The surface of the target covered by this binder is a mostly greasy patch with a charged rim: one face of a helix near the start of the chain, part of the last helix, and the loops beside them. The target is a DUF2007 domain-containing protein from Flavobacteriaceae, and the sequence used may be only one domain of it. The binder is a 74-residue minibinder whose second and third helices, with the loop between them, make the contacts. Structures and outcomes alike were computed: a prediction model's reading of the interface, not a laboratory assay, settled how each mutation was judged.

Target sequence: MTDSNFIKVYTGNFAVVKRIAIELNALDINPIIKDQSESAILGGFGGTLAPDFQEVFVHEDELERATEIINKVTKELKS
Starting binder: SELLEKLLEILEKAIEHFKRKKEEAEKAGDIEKATYYARMRENFKLFYKWAKNGFISEETAQFFYDLALEYLNQ

This is the structural model for those sequences.
Amino acid sequence: MTDSNFIKVYTGNFAVVKRIAIELNALDINPIIKDQSESAILGGFGGTLAPDFQEVFVHEDELERATEIINKVTKELKS
Amino acid sequence: SELLEKLLEILEKAIEHFKRKKEEAEKAGDIEKATYYARMRENFKLFYKWAKNGFISEETAQFFYDLALEYLNQ
């Protein structure tokens, strides 16, 4: 299901990704979450990497709505 | 709301839980676990900040509550 029509819209830690995913799901957007620690990146530090390196992908048709959610959440982080 | 108050309480418990787990791992010399628990503690502090400041819906609050409960029951 990962074809060229899916766009990466966020990279960040577990808490932010979790909130973004929940709010996207509330709009019936089902993002793809890549957790690089499961692919054995850097070995031995899987638990350390999982909380802080996750990528969120959405379909290009969902990009505008997803970007609005992401901008809202990231603006609150900078506040 | 009653859910929000319950959420703040369980998040405080989860934050303290991860603090204790981090300290246990440090005493055991297990750097990987200590780092994991420290990061999870910071993640749950962010959930707390959002809940306390009114940034989340009841649906999101319920999800965070269930998530915190899962970690506390491990």

On the target, Phe14, Ala15, Val16, Lys18, Arg19 and Ile22 line the first helix, and Val73, Glu76 and Leu77 the last. Phe45, Leu49, Pro51 and Asp52 sit in loops. In the starting model, the binder's helix 2 did most of the work. Its Trp50 lay against Ala15, Val16, Arg19 and Leu77, its Leu46 against Ala15 and Leu77, and its Asn43 and Phe47 against Phe14 and Ala15. Its Arg39 formed a salt bridge with Asp52. Helix 3 added Thr60 and Phe63 near Ile22, Phe64 on Arg19 and Leu67 on Phe14. Each trial below was built on, and compared with, the best design so far, called the baseline.

The first trial was T60N, in helix 3. The binder bearing T60N was predicted to stick to the target better than the baseline, so the mutation was carried forward. Thr60 had rested on the target's Ile22, and Asn60 did the same. The one contact gained was elsewhere, between the binder's Trp50 and the target's Val73. Asparagine is more polar than threonine, which may suit the edge of the patch, but the contacts explain little of the gain.

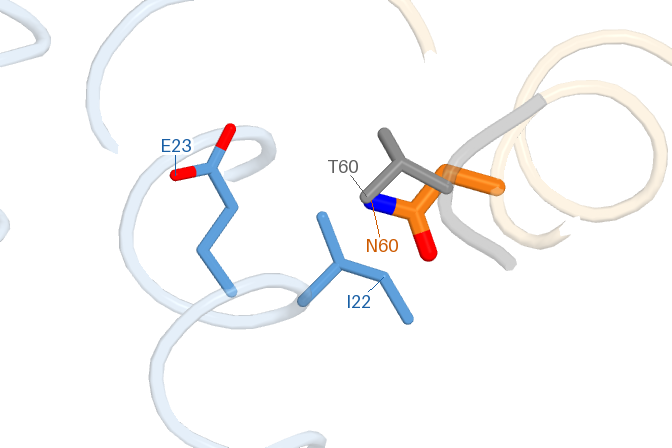
Close-up of T60N beside the target's Ile22 and Glu23, with the old side chain in gray, the new one in orange and the target's residues in blue. The close-ups each come from a single predicted structure, whose polar contacts are dashed; only those that persist from model to model count as bonds in the text.

The next trial was F44T, in helix 2. Introducing it into the binder was predicted to decrease affinity for the target by a large margin, and the baseline stood. Phe44 had made only a marginal contact with the target's Phe14, and Thr44 made no lasting one. The wider losses were among its neighbors: Tyr36 and Met40 came away from the target's Pro51, and Asn43 lost a hydrogen bond to the backbone of Ala15. Threonine is much smaller than phenylalanine, so the large ring probably helped hold this stretch of the binder in place.

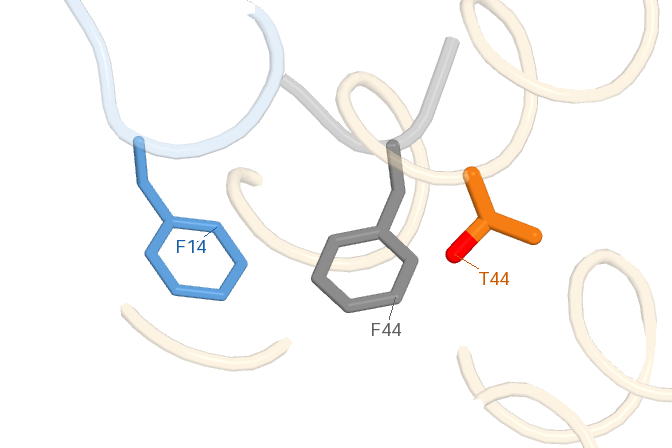
Close-up of F44T and the target's Phe14.

Three mutations then came together: F47L + F63Q + F64Y. The combined change was predicted to help binding, and all three were kept. Phe47 in helix 2 had touched the target's Phe14, Ala15 and Lys18, while Leu47 kept only Ala15. In helix 3, Gln63 stayed against Ile22 as Phe63 had, and Tyr64 held both Arg19 and Ile22 as Phe64 had. Asn43 gained a hydrogen bond to the backbone of Phe14, while Trp50 lost its contact with Ala15. Replacing two phenylalanines with more polar side chains probably suited a surface that includes Lys18 and Arg19, but the trial cannot say which mutation mattered.

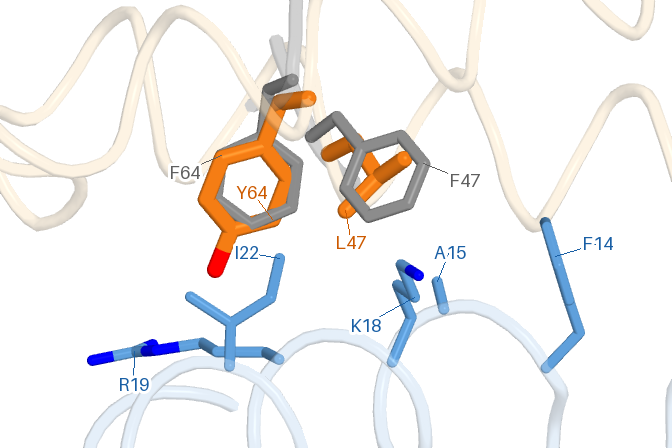
Close-up of F47L and F64Y with the target's Phe14, Ala15, Lys18, Arg19 and Ile22.

N60Q returned to the position changed first. It probably impairs binding, and the predicted drop was large, so Asn60 stayed. Asn60 had lain against the target's Ile22; with Gln60 the model no longer settled on a trustworthy docked arrangement. Glutamine carries the same amide on a longer chain, so the extra length may be what this spot refuses.

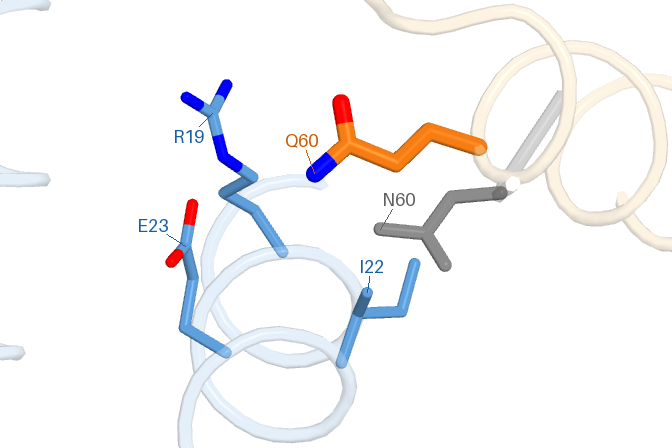
Close-up of N60Q with the target's Arg19, Ile22 and Glu23.

L46N + F55G was evaluated next. This binder was predicted to bind far more weakly than the baseline, and neither mutation was kept. Leu46, in helix 2, had packed against the target's Ala15 and Leu77; Phe55, in the loop, had covered Glu76 and Ser79. The model gave no reliable placement for either replacement. A polar asparagine is a poor match for Ala15 and Leu77, which may have contributed, though the pair leaves the blame unassigned.

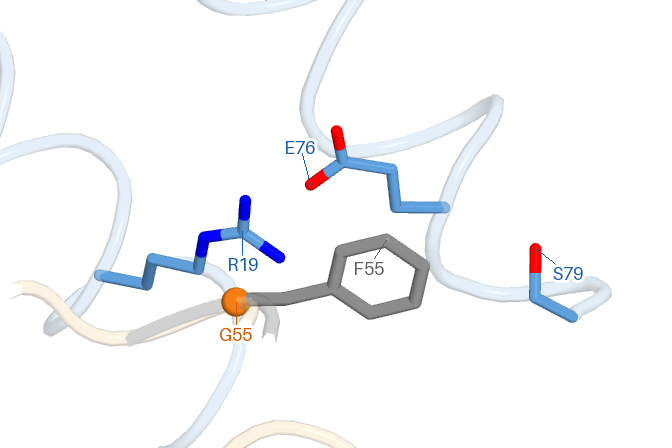
Close-up of F55G, laid onto the earlier design's pose, with the target's Arg19, Glu76 and Ser79.

L46A + Y64R + L67P followed. Seemingly, this variant's affinity for the target was much lower than the baseline's, again a prediction, and the baseline did not move. Before the change, Leu46 held Ala15 and Leu77, Tyr64 held Arg19 and Ile22, and Leu67 held Phe14 and Lys18. Afterwards none of the three sites could be placed with confidence. Proline tends to break helices and Arg64 would bring positive charge to the target's Arg19, so there were several plausible causes and no way to separate them.

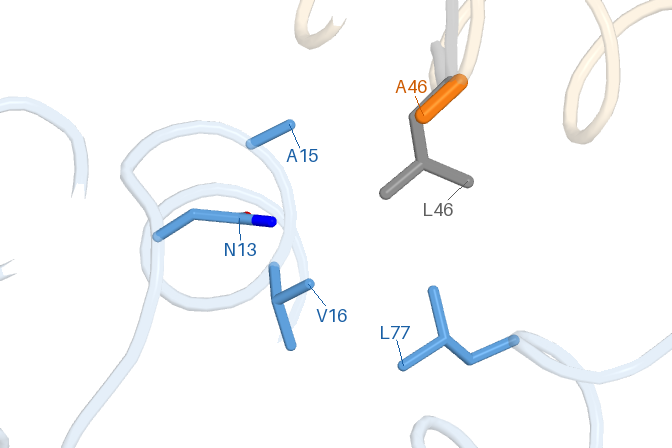
Close-up of L46A, laid onto the earlier design's pose, with the target's Asn13, Ala15, Val16 and Leu77.

R39S + F55G was the next pair. The binder bearing it was predicted to stick to the target about as well as the baseline, which was therefore retained. Arg39 had packed on Pro51 and Asp52 and formed a salt bridge with Asp52; Ser39 replaced that with a hydrogen bond to the same aspartate. Phe55 lost its ring contacts with Glu76 and Ser79, but the backbone of Gly55 hydrogen-bonded to Arg19. The polar link from serine to Asp52 may have made up for part of the lost salt bridge.

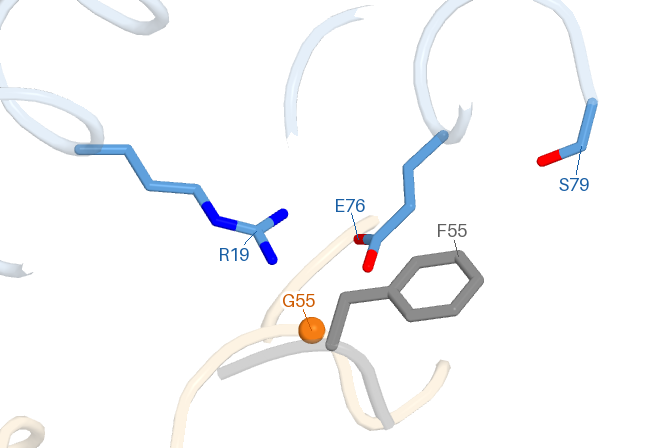
Close-up of F55G with the target's Arg19, Glu76 and Ser79.

L46M tested position 46 alone. Introducing it was predicted to decrease the binder's affinity for the target sharply, and Leu46 remained. The leucine had sat against Ala15 and Leu77; with methionine, the predicted complex lost its confident docking. Both side chains are greasy, so loss of hydrophobic character cannot be the reason. Methionine's longer, more flexible chain may fit less well, but no contact shows this directly.

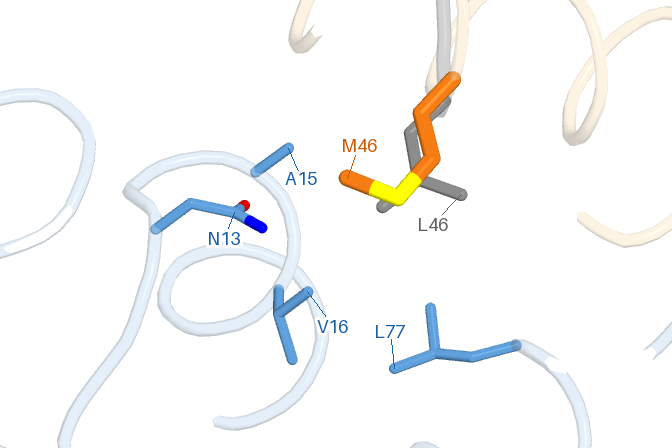
Close-up of L46M with the target's Asn13, Ala15, Val16 and Leu77.

Y36V + W50Q + F55R came next. The combined change was predicted to hurt binding badly, and it was dropped. In the baseline, Tyr36 lay on the target's Phe45 and Pro51. Trp50 covered Val16, Arg19, Val73 and Leu77 and hydrogen-bonded to the backbone of Glu76, while Phe55 touched Glu76 and Ser79. None of the new side chains was placed reliably. Two aromatic rings had given way to polar or charged groups and a third to a smaller valine, probably costing much greasy contact, though the shares are unknown.

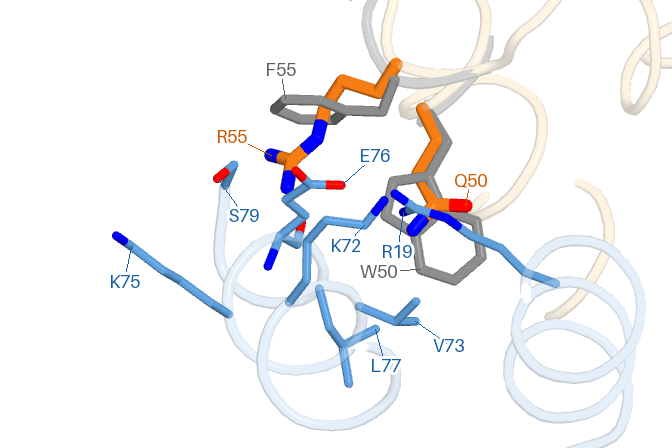
Close-up of W50Q and F55R, laid onto the earlier design's pose, with the target's Arg19, Lys72, Val73, Lys75, Glu76, Leu77 and Ser79.

F55G was then paired with Y64L. The pair probably impairs binding; the prediction was plainly worse, and the baseline was kept. Gly55 made no lasting contact, and Leu64 kept Ile22 but lost Arg19. The binder also shifted: Trp50 gained Ile22 but lost Val16, Leu46 lost Leu77, and Arg39 lost Asp52. Leucine has no aromatic ring to lay against Arg19, which may be part of the cost.

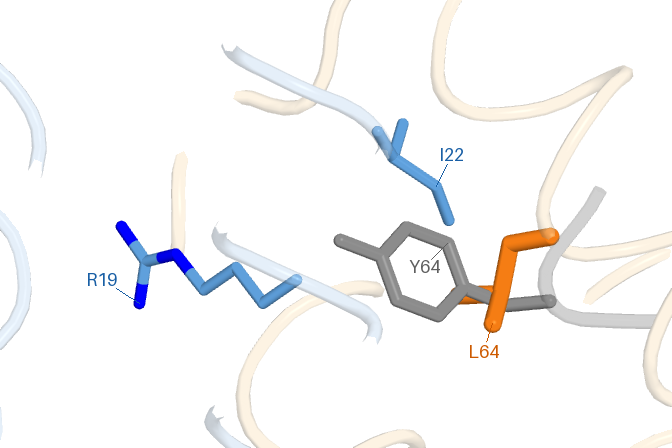
Close-up of Y64L with the target's Arg19 and Ile22.

L46K + L67F was evaluated next. This binder was predicted to bind far more weakly than the baseline, and both leucines stayed. Leu46 had served Ala15 and Leu77, and Leu67 had served Phe14 and Lys18; neither replacement was docked with confidence. A charged lysine facing Ala15 and Leu77 is an unfavorable match and a likely contributor, but F67 was not tested apart from it.

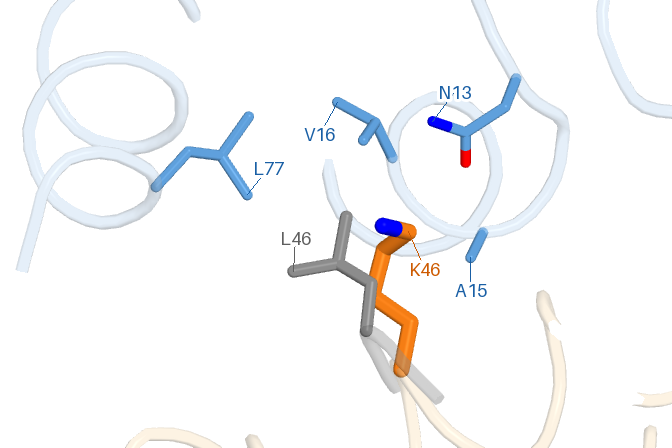
Close-up of L46K with the target's Asn13, Ala15, Val16 and Leu77.

Y37N + F44Q + F55L followed. Seemingly, the variant's affinity for the target was lower than the baseline's, a plain predicted loss, so nothing was carried forward. Tyr37 had touched the target's Phe45 and Phe44 had touched Phe14; Asn37 and Gln44 held neither. The binder settled in a different pose, with Leu55 against Lys34 and Gln36 and its backbone hydrogen-bonded to that of Asp35. Giving up two aromatic rings for polar side chains may have loosened its hold on the original site.

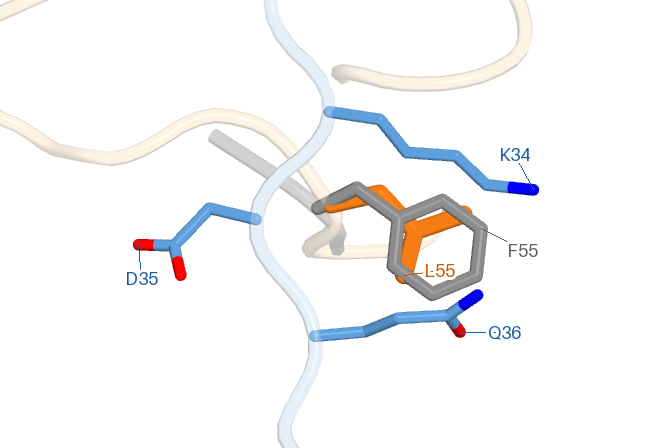
Close-up of F55L with the target's Lys34, Asp35 and Gln36, the old binder laid onto the new pose.

R39H + N43H + K49T changed three positions along helix 2. The binder bearing them was predicted to stick to the target far worse than the baseline, which stayed in place. His39 kept Pro51 but lost Asp52 and the salt bridge. His43 still packed on Phe14 and Ala15, and added Asn13, but lost the hydrogen bonds Asn43 had made to the backbones of Phe14 and Ala15. Thr49 lost Lys49's hydrogen bond to the backbone of Ser79. Tyr36 and Met40 also left Pro51, while Thr35 gained Leu49. The lost polar links probably outweighed the added packing.

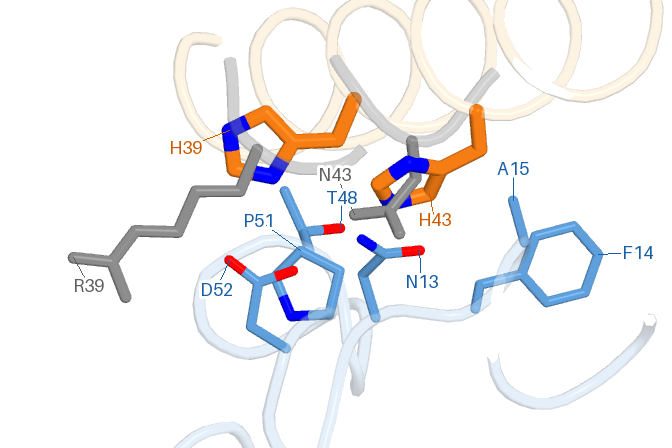
Close-up of R39H and N43H with the target's Asn13, Phe14, Ala15, Thr48, Pro51 and Asp52.

K49A + F55W + L67M was next. Introducing the three was predicted to decrease affinity greatly, and the baseline held. Lys49 had hydrogen-bonded to the backbone of Ser79, Phe55 had packed on Glu76 and Ser79, and Leu67 on Phe14 and Lys18. The new model offered no dependable contacts at these sites. Alanine cannot make the hydrogen bond that lysine's side chain did, a possible part of the loss.

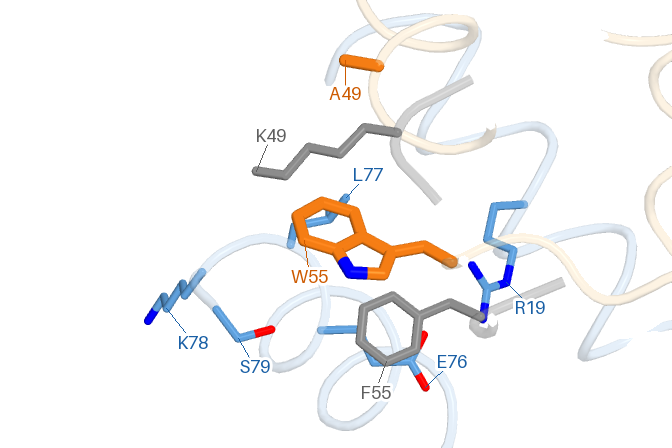
Close-up of K49A and F55W with the target's Arg19, Glu76, Leu77, Lys78 and Ser79.

R39S then returned with Y71F, in helix 3. The pair was predicted to help binding, and both mutations entered the baseline. As before, Ser39 exchanged the salt bridge with Asp52 for a hydrogen bond. Phe71 kept Tyr71's contact with Phe14 and added Leu49. Losing the tyrosine's hydroxyl made the ring greasier, which probably suits those two hydrophobic neighbors, but the gain belongs to the pair.

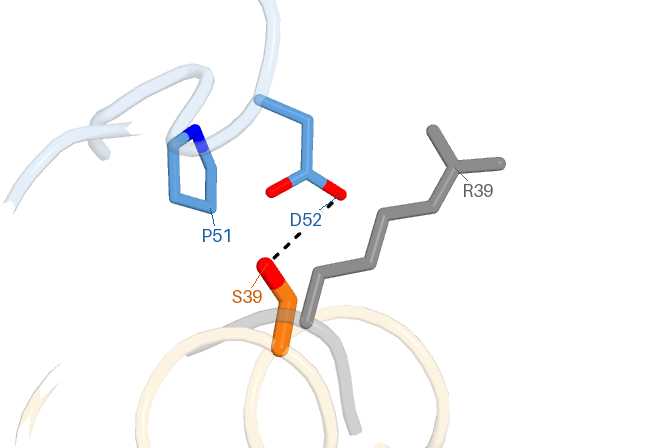
Close-up of R39S with the target's Pro51 and Asp52.

Y64Q was tried alone. It probably impairs binding, with a large predicted loss, and Tyr64 was kept. The tyrosine had covered Arg19 and Ile22; with glutamine no trustworthy pose emerged. Glutamine is polar but has no ring, so the aromatic face probably matters here.

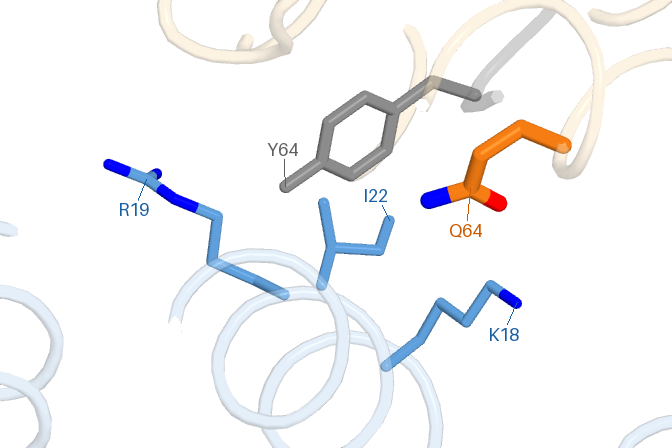
Close-up of Y64Q with the target's Lys18, Arg19 and Ile22.

L67W was evaluated, also alone. This binder was predicted to bind far more weakly than the baseline, and Leu67 stayed. Trp67 touched the same two target residues as the leucine, Phe14 and Lys18, and the only listed loss was Tyr36's contact with Leu49. Tryptophan is much bulkier and may strain the fit, but the contacts alone do not account for so large a drop.

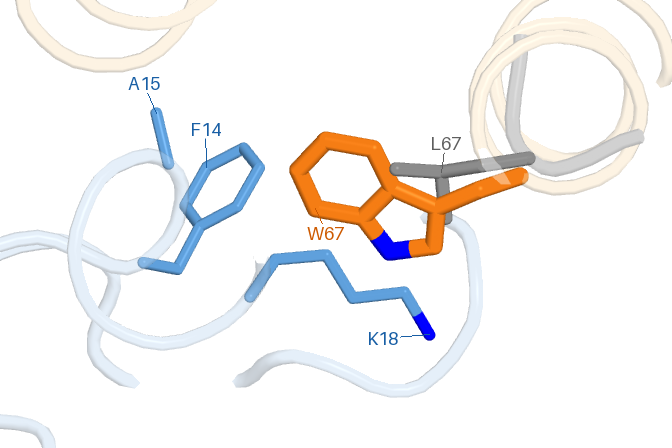
Close-up of L67W with the target's Phe14, Ala15 and Lys18.

E32K + N43Q + K49L closed the series. Seemingly, this variant's affinity for the target was far lower than the baseline's, by the same kind of prediction, and the baseline was left as it was. Lys32 lost Glu32's contact with Phe45, and Leu49 lost Lys49's slight touch on Leu77 and Ser79. Gln43 kept Asn43's contacts and added Pro51 and a hydrogen bond to Asp52. Yet the binder shifted: Tyr36 left Leu49, Leu46 left Ala15, and Trp50 lost its hydrogen bond to the backbone of Glu76. The longer glutamine may have gained its contacts at its neighbors' expense, though any of the three mutations could have moved the binder.

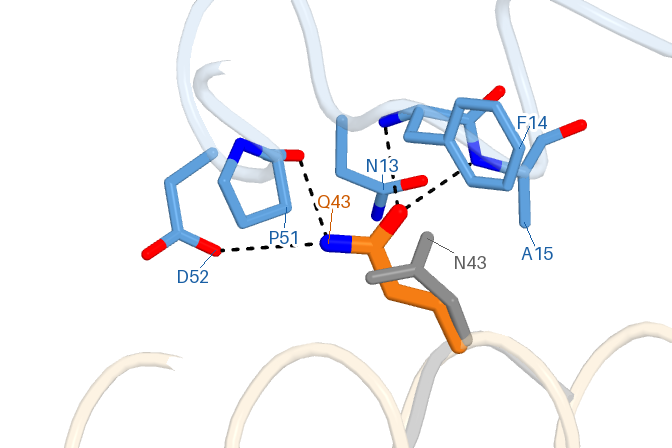
Close-up of N43Q with the target's Asn13, Phe14, Ala15, Pro51 and Asp52.

The best design overall was therefore the one that emerged from R39S + Y71F, which also carried T60N, F47L, F63Q and F64Y. It was predicted to bind far better than the starting design, with a confident interface.

Final binder: SELLEKLLEILEKAIEHFKRKKEEAEKAGDIEKATYYASMRENFKLLYKWAKNGFISEENAQQYYDLALEFLNQ

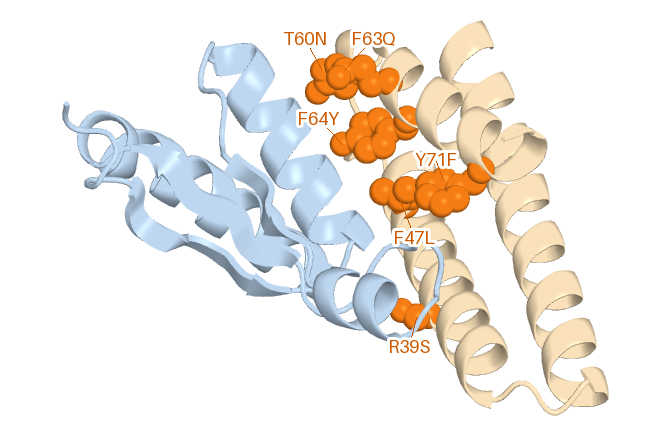
The whole final complex, with the target in pale blue, the binder in pale orange, and the side chains that differ from the start as orange spheres.

What this target wants, as far as the predictions go, is a closely fitted greasy core with selected polar contacts around it. The clearest demand is leucine at position 46, against Ala15 and Leu77: methionine alone was predicted to be far worse, and asparagine, alanine and lysine all appeared in combinations that failed badly. Leu67, against Phe14 and Lys18, looks similarly strict, since tryptophan alone was strongly disfavored; proline, phenylalanine and methionine were tried there only in company. At position 64 the predictions favor an aromatic ring over Arg19 and Ile22, with tyrosine in the best design and glutamine alone a large loss. Position 60 favors a short polar side chain beside Ile22, asparagine over both threonine and the longer glutamine. Phe44 is worth keeping despite its small direct contact, because threonine alone cost so much.

Other lessons are softer. Trp50, spanning Val16, Arg19, Val73 and Leu77, and Tyr36, near Leu49 and Pro51, look valuable, but were replaced only together. Asn43, with its hydrogen bonds to the backbones of Phe14 and Ala15, and Lys49, near Ser79, were likewise changed only in losing combinations. Position 39 seems to tolerate serine facing Asp52, and position 55 may tolerate glycine, which was neutral in one pairing and worse in another. Leu47, Gln63 and Phe71 belong to the best design, though their separate contributions are unknown. For the next design, the predictions favor holding the core leucines and aromatic rings fixed, avoiding longer or bulkier substitutes there, and testing changes at the rim one at a time.